The target is a sugar metabolism cluster protein from Halobacteria, possibly a single domain of it: MGSTVIYEDEDTFDDGSRYEMIATGVPKSDDYPEGVKYRFQYMAEDGRTLLRFDNFPDHPNVDRHHYHTPDGVYDDIEYTGLKAHIQEFHTEMDDRRKR

The starting binder is a nanobody, numbered sequentially along its chain: QVQLVESGGGLVQAGGSLRLSCAASGRIPGGKAMGWYRQAPGKQRELVAAITSRGRTLYGDFVKGRFTISRGNAKNTVYLQMNSLSVEDTAVYYCAALFVLLNDGEFVIDDDDDYWGQGTQVTVSS

Predicted structure:
């Protein structure tokens, strides 16, 4: 199976919250038409999800690329490439931490 | 914007050692690694070293084991330990935030969005 990690990053903040990010190159398919599978997650100290970007196919009522907050799942997000998506996650996480 | 500030440059005799430091004013956005480039007059910039948030390191070919990049106790600080310096190492050394991807177990650097410090001069005298 042709899966290869192509990006990984993690950090823990002073307040105990943390993020974990991974992206994997996968064969292009109906589930992964861009050939990338990713999960970027920012969590509170107790493990509660504060923000997650992913493209997992297990949410039939939202688009392939979607995000999670404590309030729900949303798909008003656009995937324009892995680098841009990584940067957008960091921007959104930082905004939630500081604003 | 996050600012990168280099320190530790100066004049050193050939065979000597120098330690460069870089501090970021805050968290580096966009999941970038930190590292060092250098540029001598009339030459193109070249990668010296990079270190990812997970501690993976990458070195330019010319380093040949003489330099070591490391993270400080503060997460926004990196160091470059430079040993066995020669006249060819004379350059301005720039701290940078670099976008690094893995490609079949090797690193690929995407420098379109890199952040750069103002640089610190290293001069090696014979």
């Amino acid at each position: 199976m042709g899966s290869t990690v192509i990006y990984e990053d993690e950090d823990t903040f002073d307040d105990g919250s943390r993020y974990e990010m991974i992206a994997t190159g996968v064969p292009k398919s109906d589930d992964y038409p861009e050939g990338v599978k990713y999960r970027f997650q920012y969590m509170a100290e107790d493990g509660r999800t504060l923000l997650r970007f992913d493209n997992f196919p297990d949410h039939p009522n939202v688009d392939r690329h979607h995000y999670h907050t404590p309030d729900g799942v949303y798909d008003d997000i656009e995937y324009t490439g892995l680098k841009a998506h990584i940067q957008e996650f960091h921007t959104e996480m930082d905004d939630r931490r500081k604003r | 914007q996050v600012q990168l500030v280099e320190s530790g440059g100066g004049l050193v005799q050939a065979g000597g050692s120098l330690r460069l430091s870089c501090a970021a004013s805050g968290r580096i956005p966009g999941g970038k690694a930190m590292g060092w480039y250098r540029q001598a007059p009339g030459k193109q910039r070249e990668l010296v070293a990079a270190i990812t948030s997970r501690g993976r390191t990458l070195y330019g070919d010319f380093v040949k084991g003489r330099f070591t990049i490391s993270r400080g106790n503060a997460k926004n600080t990196v160091y470059l330990q430079m040993n066995s310096l020669s006249v060819e190492d004379t350059a301005v050394y720039y701290c940078a935030a670099l976008f690094v991807l893995l490609n079949d177990g090797e690193f690929v650097i995407d420098d379109d969005d890199d952040y750069w410090g103002q640089g610190t001069q290293v001069t090696v005298s014979s």

All structures and binding effects described here come from computation rather than measurement.

## Variant 1: position 102

Arginine in place of Leu102, in the binder's CDR3, is predicted to weaken binding. The leucine rests against target Val5 and Ile6 and pairs with Ile6 through a main-chain hydrogen bond. The variant has no reliable modelled pose, but a charged side chain seems ill suited to this nonpolar patch. The starting design remains the baseline.

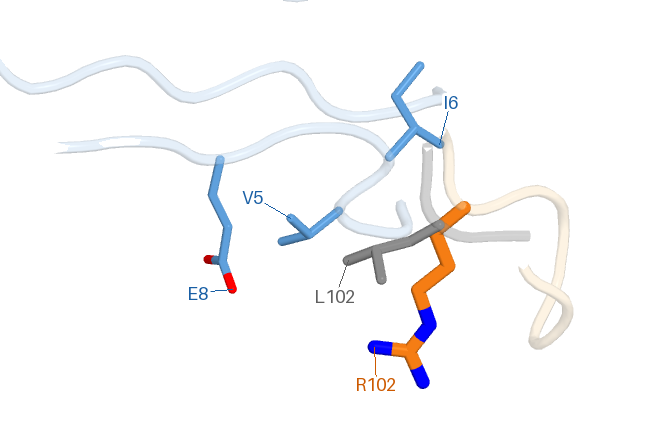
Arginine (orange) in place of Leu102 (gray), with target Val5, Ile6 and Glu8 in blue. These views use one predicted model apiece and draw its polar contacts as dashes; the text goes by what most predictions agree on, which may be fewer bonds.

## Variant 2: positions 30, 101 and 102

With arginine in place of Gly30 in CDR1, methionine in place of Leu101 and aspartate in place of Leu102, the nanobody scores below the baseline. Gly30 only grazes the target around His90, while the leucines cover target Val5, Ile6 and Tyr7. Charge at 102 may again be costly, but the pose is uncertain and the changes cannot be separated.

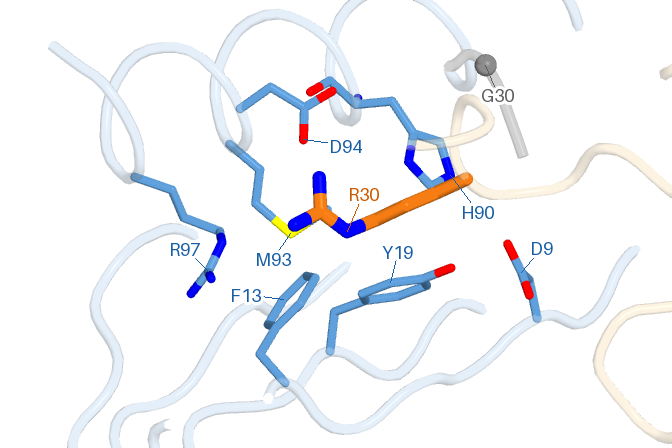
Arginine in place of Gly30, overlaid on the baseline pose near target Phe13, Tyr19, His90 and Asp94.

## Variant 3: position 54

Valine in place of Arg54, in CDR2, is predicted to strengthen binding. Arginine forms salt bridges with target Glu8 and Glu10. Valine gives these up and lies against Glu8, Asp9 and Glu10, while binder Ser53 gains a hydrogen bond to the Glu10 backbone. A close fit along this acidic strand may be worth more than ion pairs that compete with water. This variant becomes the baseline.

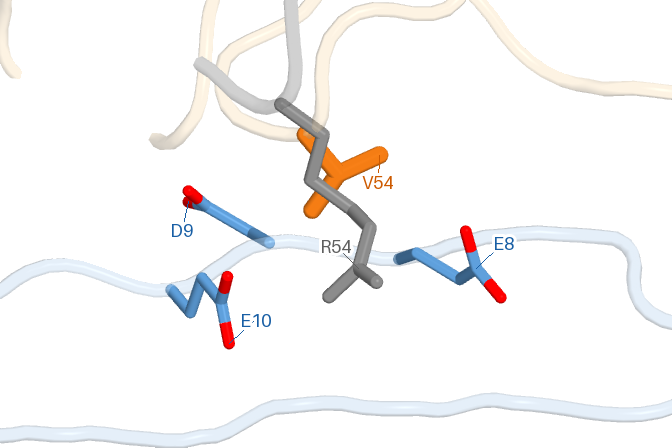
Valine in place of Arg54, beside target Glu8, Asp9 and Glu10.

## Variant 4: position 27

Lysine in place of Arg27, in CDR1, gives a poorer predicted binder. Arginine lies against target Phe13, hydrogen-bonds to Tyr19 and His90, and pairs with Asp94. Lysine keeps only the salt bridge, and binder Ser53 loses its bond to the Glu10 backbone. The site appears to reward the flat shape and hydrogen-bond donors of the guanidinium group, beyond its charge.

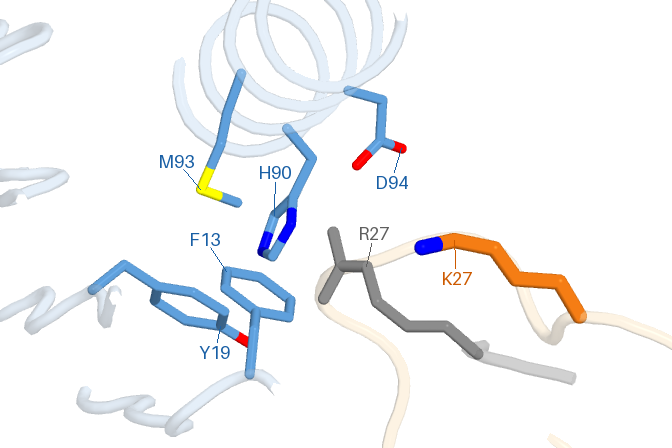
Lysine in place of Arg27, with target Phe13, Tyr19, His90 and Asp94.

## Variant 5: positions 53 and 110

For asparagine in place of Ser53 together with tyrosine in place of Asp110, the predicted effect is positive. Asparagine keeps the hydrogen bond to target Asp9, fits against that residue and bonds to Tyr19 instead of the Glu10 backbone. In CDR3, Tyr110 retains contact with target Lys83, although the salt bridges from binder positions 110 and 113 disappear. The longer amide or the broad ring could account for the gain. Both enter the baseline.

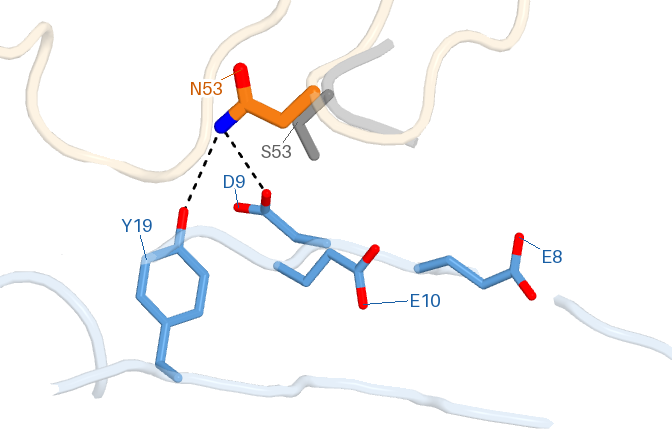
Asparagine in place of Ser53, near target Asp9, Glu10 and Tyr19.

## Variant 6: position 101

With isoleucine in place of Leu101, the design is predicted to bind worse. Leucine touches target Ile6 and Tyr7, whereas isoleucine exchanges Tyr7 for Leu82. Binder Leu102 also loses target Val5, and hydrogen bonds shift elsewhere. Branching close to the backbone may disturb how the loop sits on the strand, even though hydrophobicity is preserved.

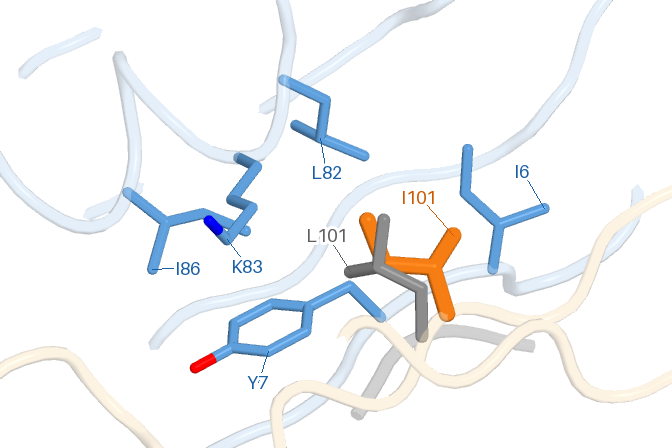
Isoleucine in place of Leu101, among target Ile6, Tyr7 and Leu82.

## Variant 7: positions 54, 99 and 102

Tyrosine in place of Val54, with valine in place of both Phe99 and Leu102, scores far below the baseline. In the baseline, Val54 fits the acidic strand, Phe99 spans target Tyr7, Lys83 and Ile86, and Leu102 covers Val5 and Ile6. Shortening the CDR3 side chains plausibly removes nonpolar contact, but without a dependable pose the cause stays open.

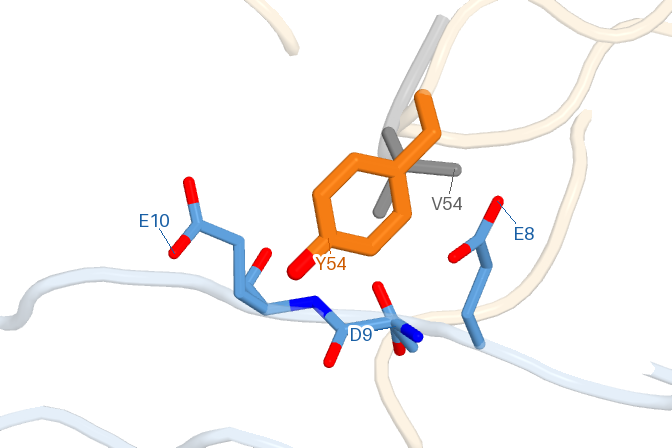
Tyrosine in place of Val54, beside target Glu8, Asp9 and Glu10.

## Variant 8: position 99

Threonine in place of Phe99 is predicted to weaken binding greatly. The ring's contacts with target Tyr7, Lys83 and Ile86 shrink to a glancing touch on Lys83, and binder Lys75 loses a hydrogen bond to the backbone of target Thr12. A small polar residue probably cannot fill this space between strand and helix.

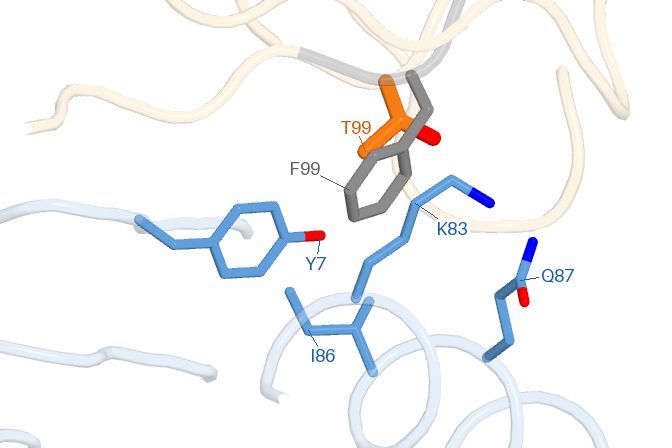
Threonine in place of Phe99, with target Tyr7, Lys83 and Ile86.

## Variant 9: positions 30, 58 and 114

Glutamine in place of Gly30, glutamate in place of Leu58 and asparagine in place of Asp114 together make a better predicted binder. Where glycine skims target Gln87 and His90, glutamine settles against both, and its backbone hydrogen-bonds to His90. Binder Arg27 loses its own bond to His90, and CDR2 trades some packing for a bond from Asn53 to the Glu10 backbone.

Positions 58 and 114 make no lasting target contact before or after, so added coverage of the helix is a likely, though unproven, explanation. All three changes pass into the baseline.

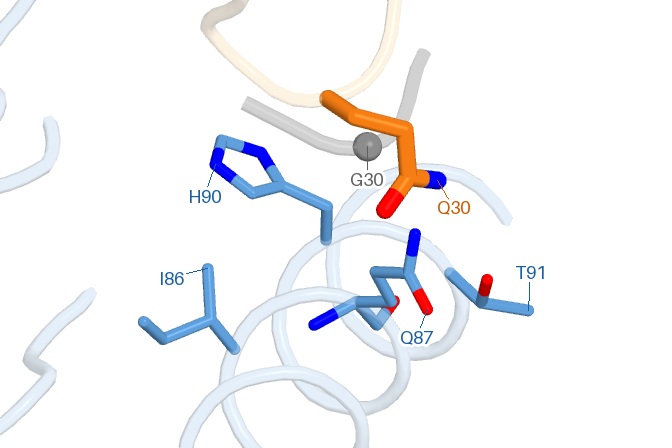
Glutamine in place of Gly30, near target Gln87 and His90.

## Variant 10: positions 102 and 105

The predicted effect of phenylalanine in place of Leu102 and histidine in place of Gly105 is negative. Phenylalanine keeps leucine's contacts and adds target Tyr7 and Glu8, but binder Leu101 loses Ile6. Position 105 has no persistent target contact either way. The ring may displace its neighbour, or the loop may need glycine's flexibility.

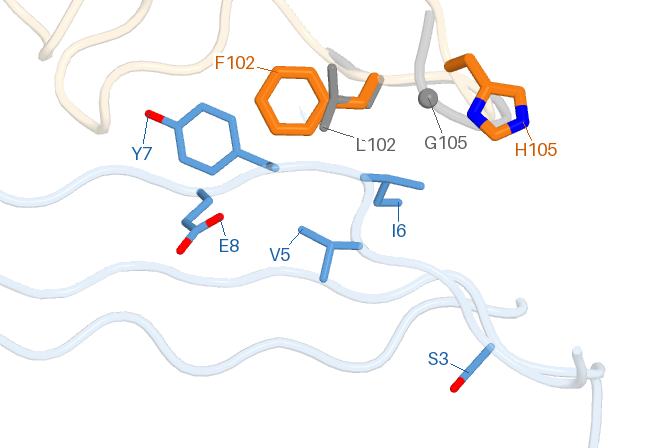
Phenylalanine in place of Leu102 and histidine in place of Gly105, with target Val5 through Glu8.

## Variant 11: positions 53 and 105

With glycine in place of Asn53 and proline in place of Gly105, the nanobody is predicted to bind far worse. Glycine lacks the amide that bonds to target Asp9 and the Glu10 backbone, and proline restricts the shape of CDR3. Either could be responsible, since the complex cannot be modelled with confidence.

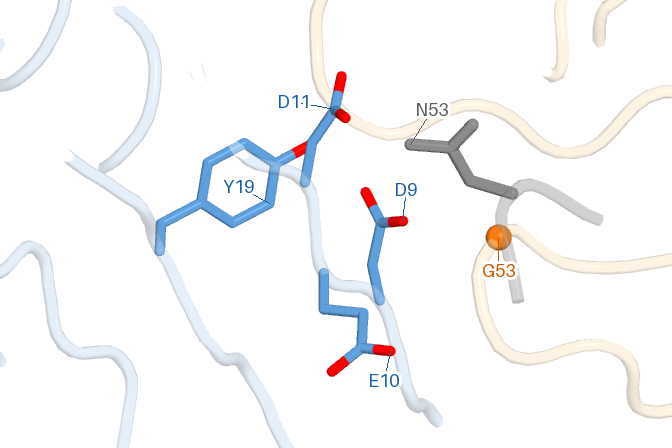
Glycine in place of Asn53, near target Asp9, Glu10 and Tyr19.

## Variant 12: positions 101 and 102

Tryptophan in place of Leu101 and phenylalanine in place of Leu102 yield a much poorer predicted binder. Leu101 sits against target Ile6 and Tyr7, but tryptophan merely brushes Ile6 and Lys83, and position 102 loses Val5. Binder Asn53 and Arg56 lose polar links to the acidic strand, while Asp113 gains links to the helix. The paired rings may be too bulky to let the binder seat as before.

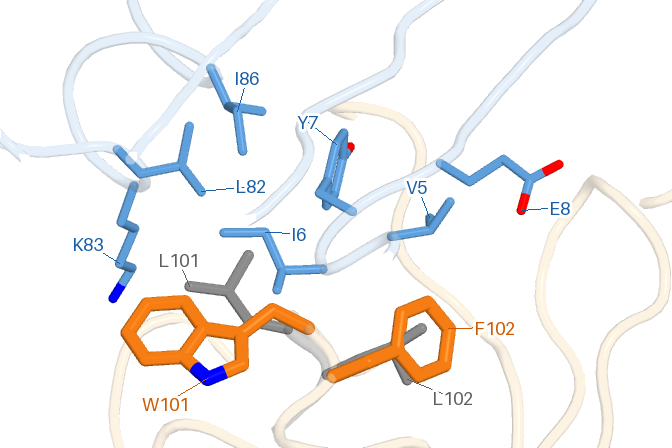
Tryptophan in place of Leu101 and phenylalanine in place of Leu102, with target Val5, Ile6, Tyr7 and Lys83.

## Variant 13: positions 30 and 101

Glycine in place of Gln30, combined with phenylalanine in place of Leu101, scores below the baseline. Glycine surrenders the close fit against target Gln87 and His90. Phenylalanine keeps Tyr7 but leaves Ile6 for Leu82, Lys83 and Ile86 on the helix. The loss may reflect the missing glutamine, the shift away from the strand, or both.

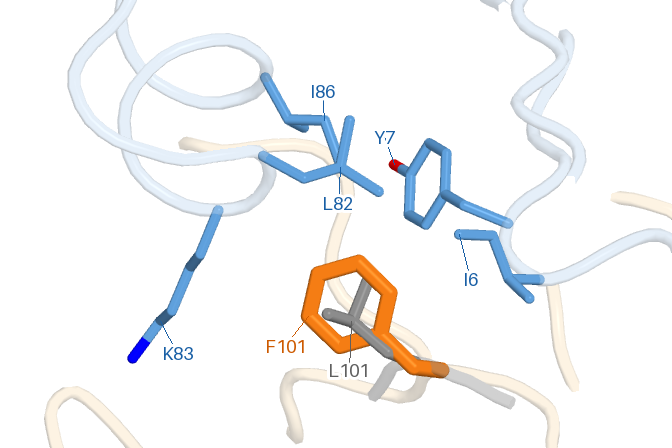
Phenylalanine in place of Leu101, among target Ile6, Tyr7, Leu82, Lys83 and Ile86.

## Variant 14: positions 53 and 99

Histidine in place of Asn53 and aspartate in place of Phe99 have a strongly negative predicted effect. No trustworthy pose emerges. Aspartate would put a charge where the ring meets target Lys83 and the nonpolar Ile86, and histidine may not reproduce asparagine's bonds to Asp9 and Glu10.

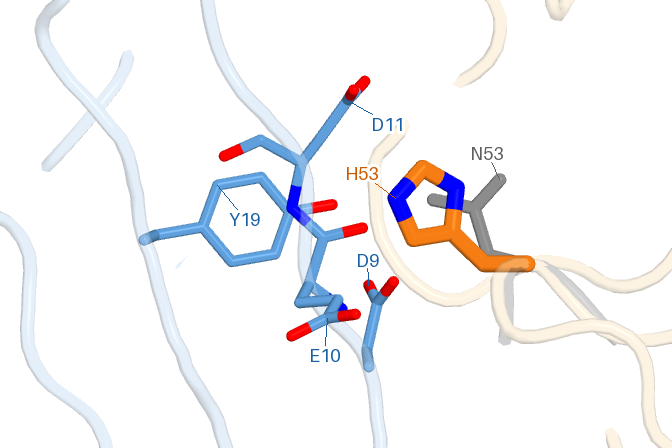
Histidine in place of Asn53, overlaid on the baseline pose near target Asp9, Glu10 and Tyr19.

## Variant 15: position 99

Alanine in place of Phe99 is predicted to weaken binding sharply. The methyl group hardly reaches target Lys83 and loses Ile86, while binder Leu101 slips off Ile6. Because nonpolar alanine, like threonine, brings a large loss, the missing bulk of the ring is the likely common cause.

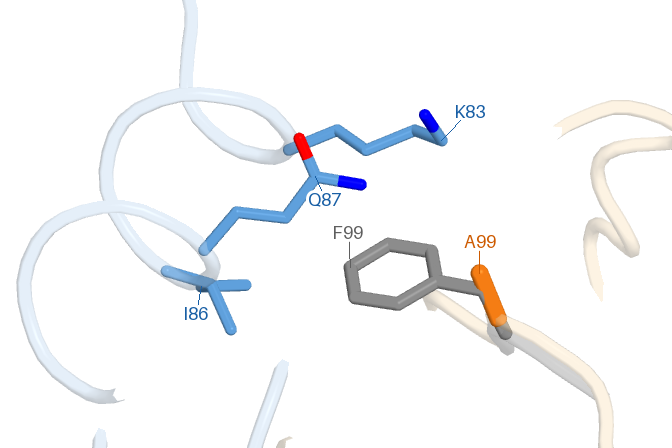
Alanine in place of Phe99, facing target Lys83, Ile86 and Gln87.

## Variant 16: positions 53 and 102

A variant with tyrosine in place of Asn53 and tryptophan in place of Leu102 is predicted to bind much worse. Large rings replace both the amide at target Asp9 and Glu10 and the aliphatic group at Val5 and Ile6. Crowding along the strand is plausible, though the pose is too uncertain to show it.

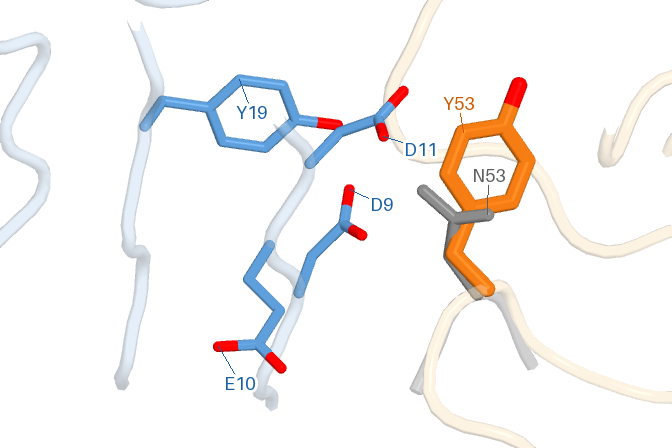
Tyrosine in place of Asn53, near target Asp9, Glu10 and Tyr19.

## The resulting design and the target's preferences

Variant 9 is the best overall and a far better predicted binder than the start. It carries Gln30, Asn53, Val54, Glu58, Tyr110 and Asn114, and its interface is modelled with confidence.

Its sequence is: QVQLVESGGGLVQAGGSLRLSCAASGRIPQGKAMGWYRQAPGKQRELVAAITNVGRTEYGDFVKGRFTISRGNAKNTVYLQMNSLSVEDTAVYYCAALFVLLNDGEFVIYDDDNYWGQGTQVTVSS

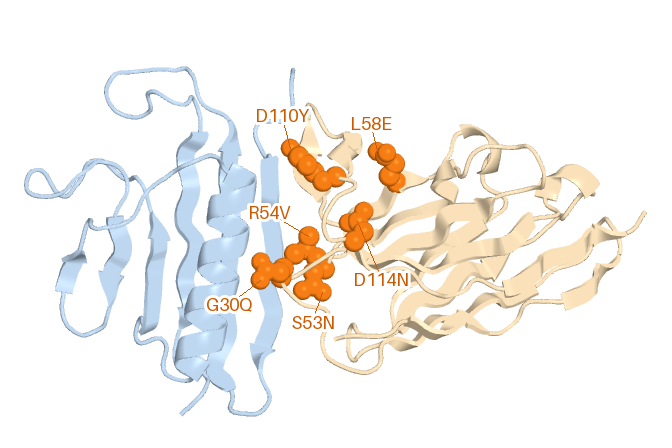
The final complex, with the target pale blue, the binder pale orange and side chains that differ from the start as orange spheres.

The predictions favor a closely fitted hydrophobic CDR3. Binder Phe99 supplies a large ring against target Lys83 and Ile86, while Leu101 and Leu102 cover Val5 through Tyr7, with main-chain pairing between Leu102 and Ile6. In CDR1, they favor arginine over lysine at 27, beside target Phe13, and probably glutamine at 30, against Gln87 and His90.

Along the target's acidic strand, compact valine is preferred to arginine at binder position 54, next to a hydrogen-bonding asparagine at 53. Binder Arg56, framework Lys75 and Asp112 form salt bridges with target Glu8, Asp11 and Lys83, respectively, and Tyr110 also rests on Lys83. Support for Gln30, Asn53 and Tyr110 comes only from combined changes.

The predictions argue against small residues at 99, isoleucine at 101 and charge at 102. Less certainly, they disfavor aromatic rings at 53, 54, 101 and 102, and glycine at 53. On this surface, a side chain's fit appears to matter more than simply supplying an opposite charge or touching more of the target.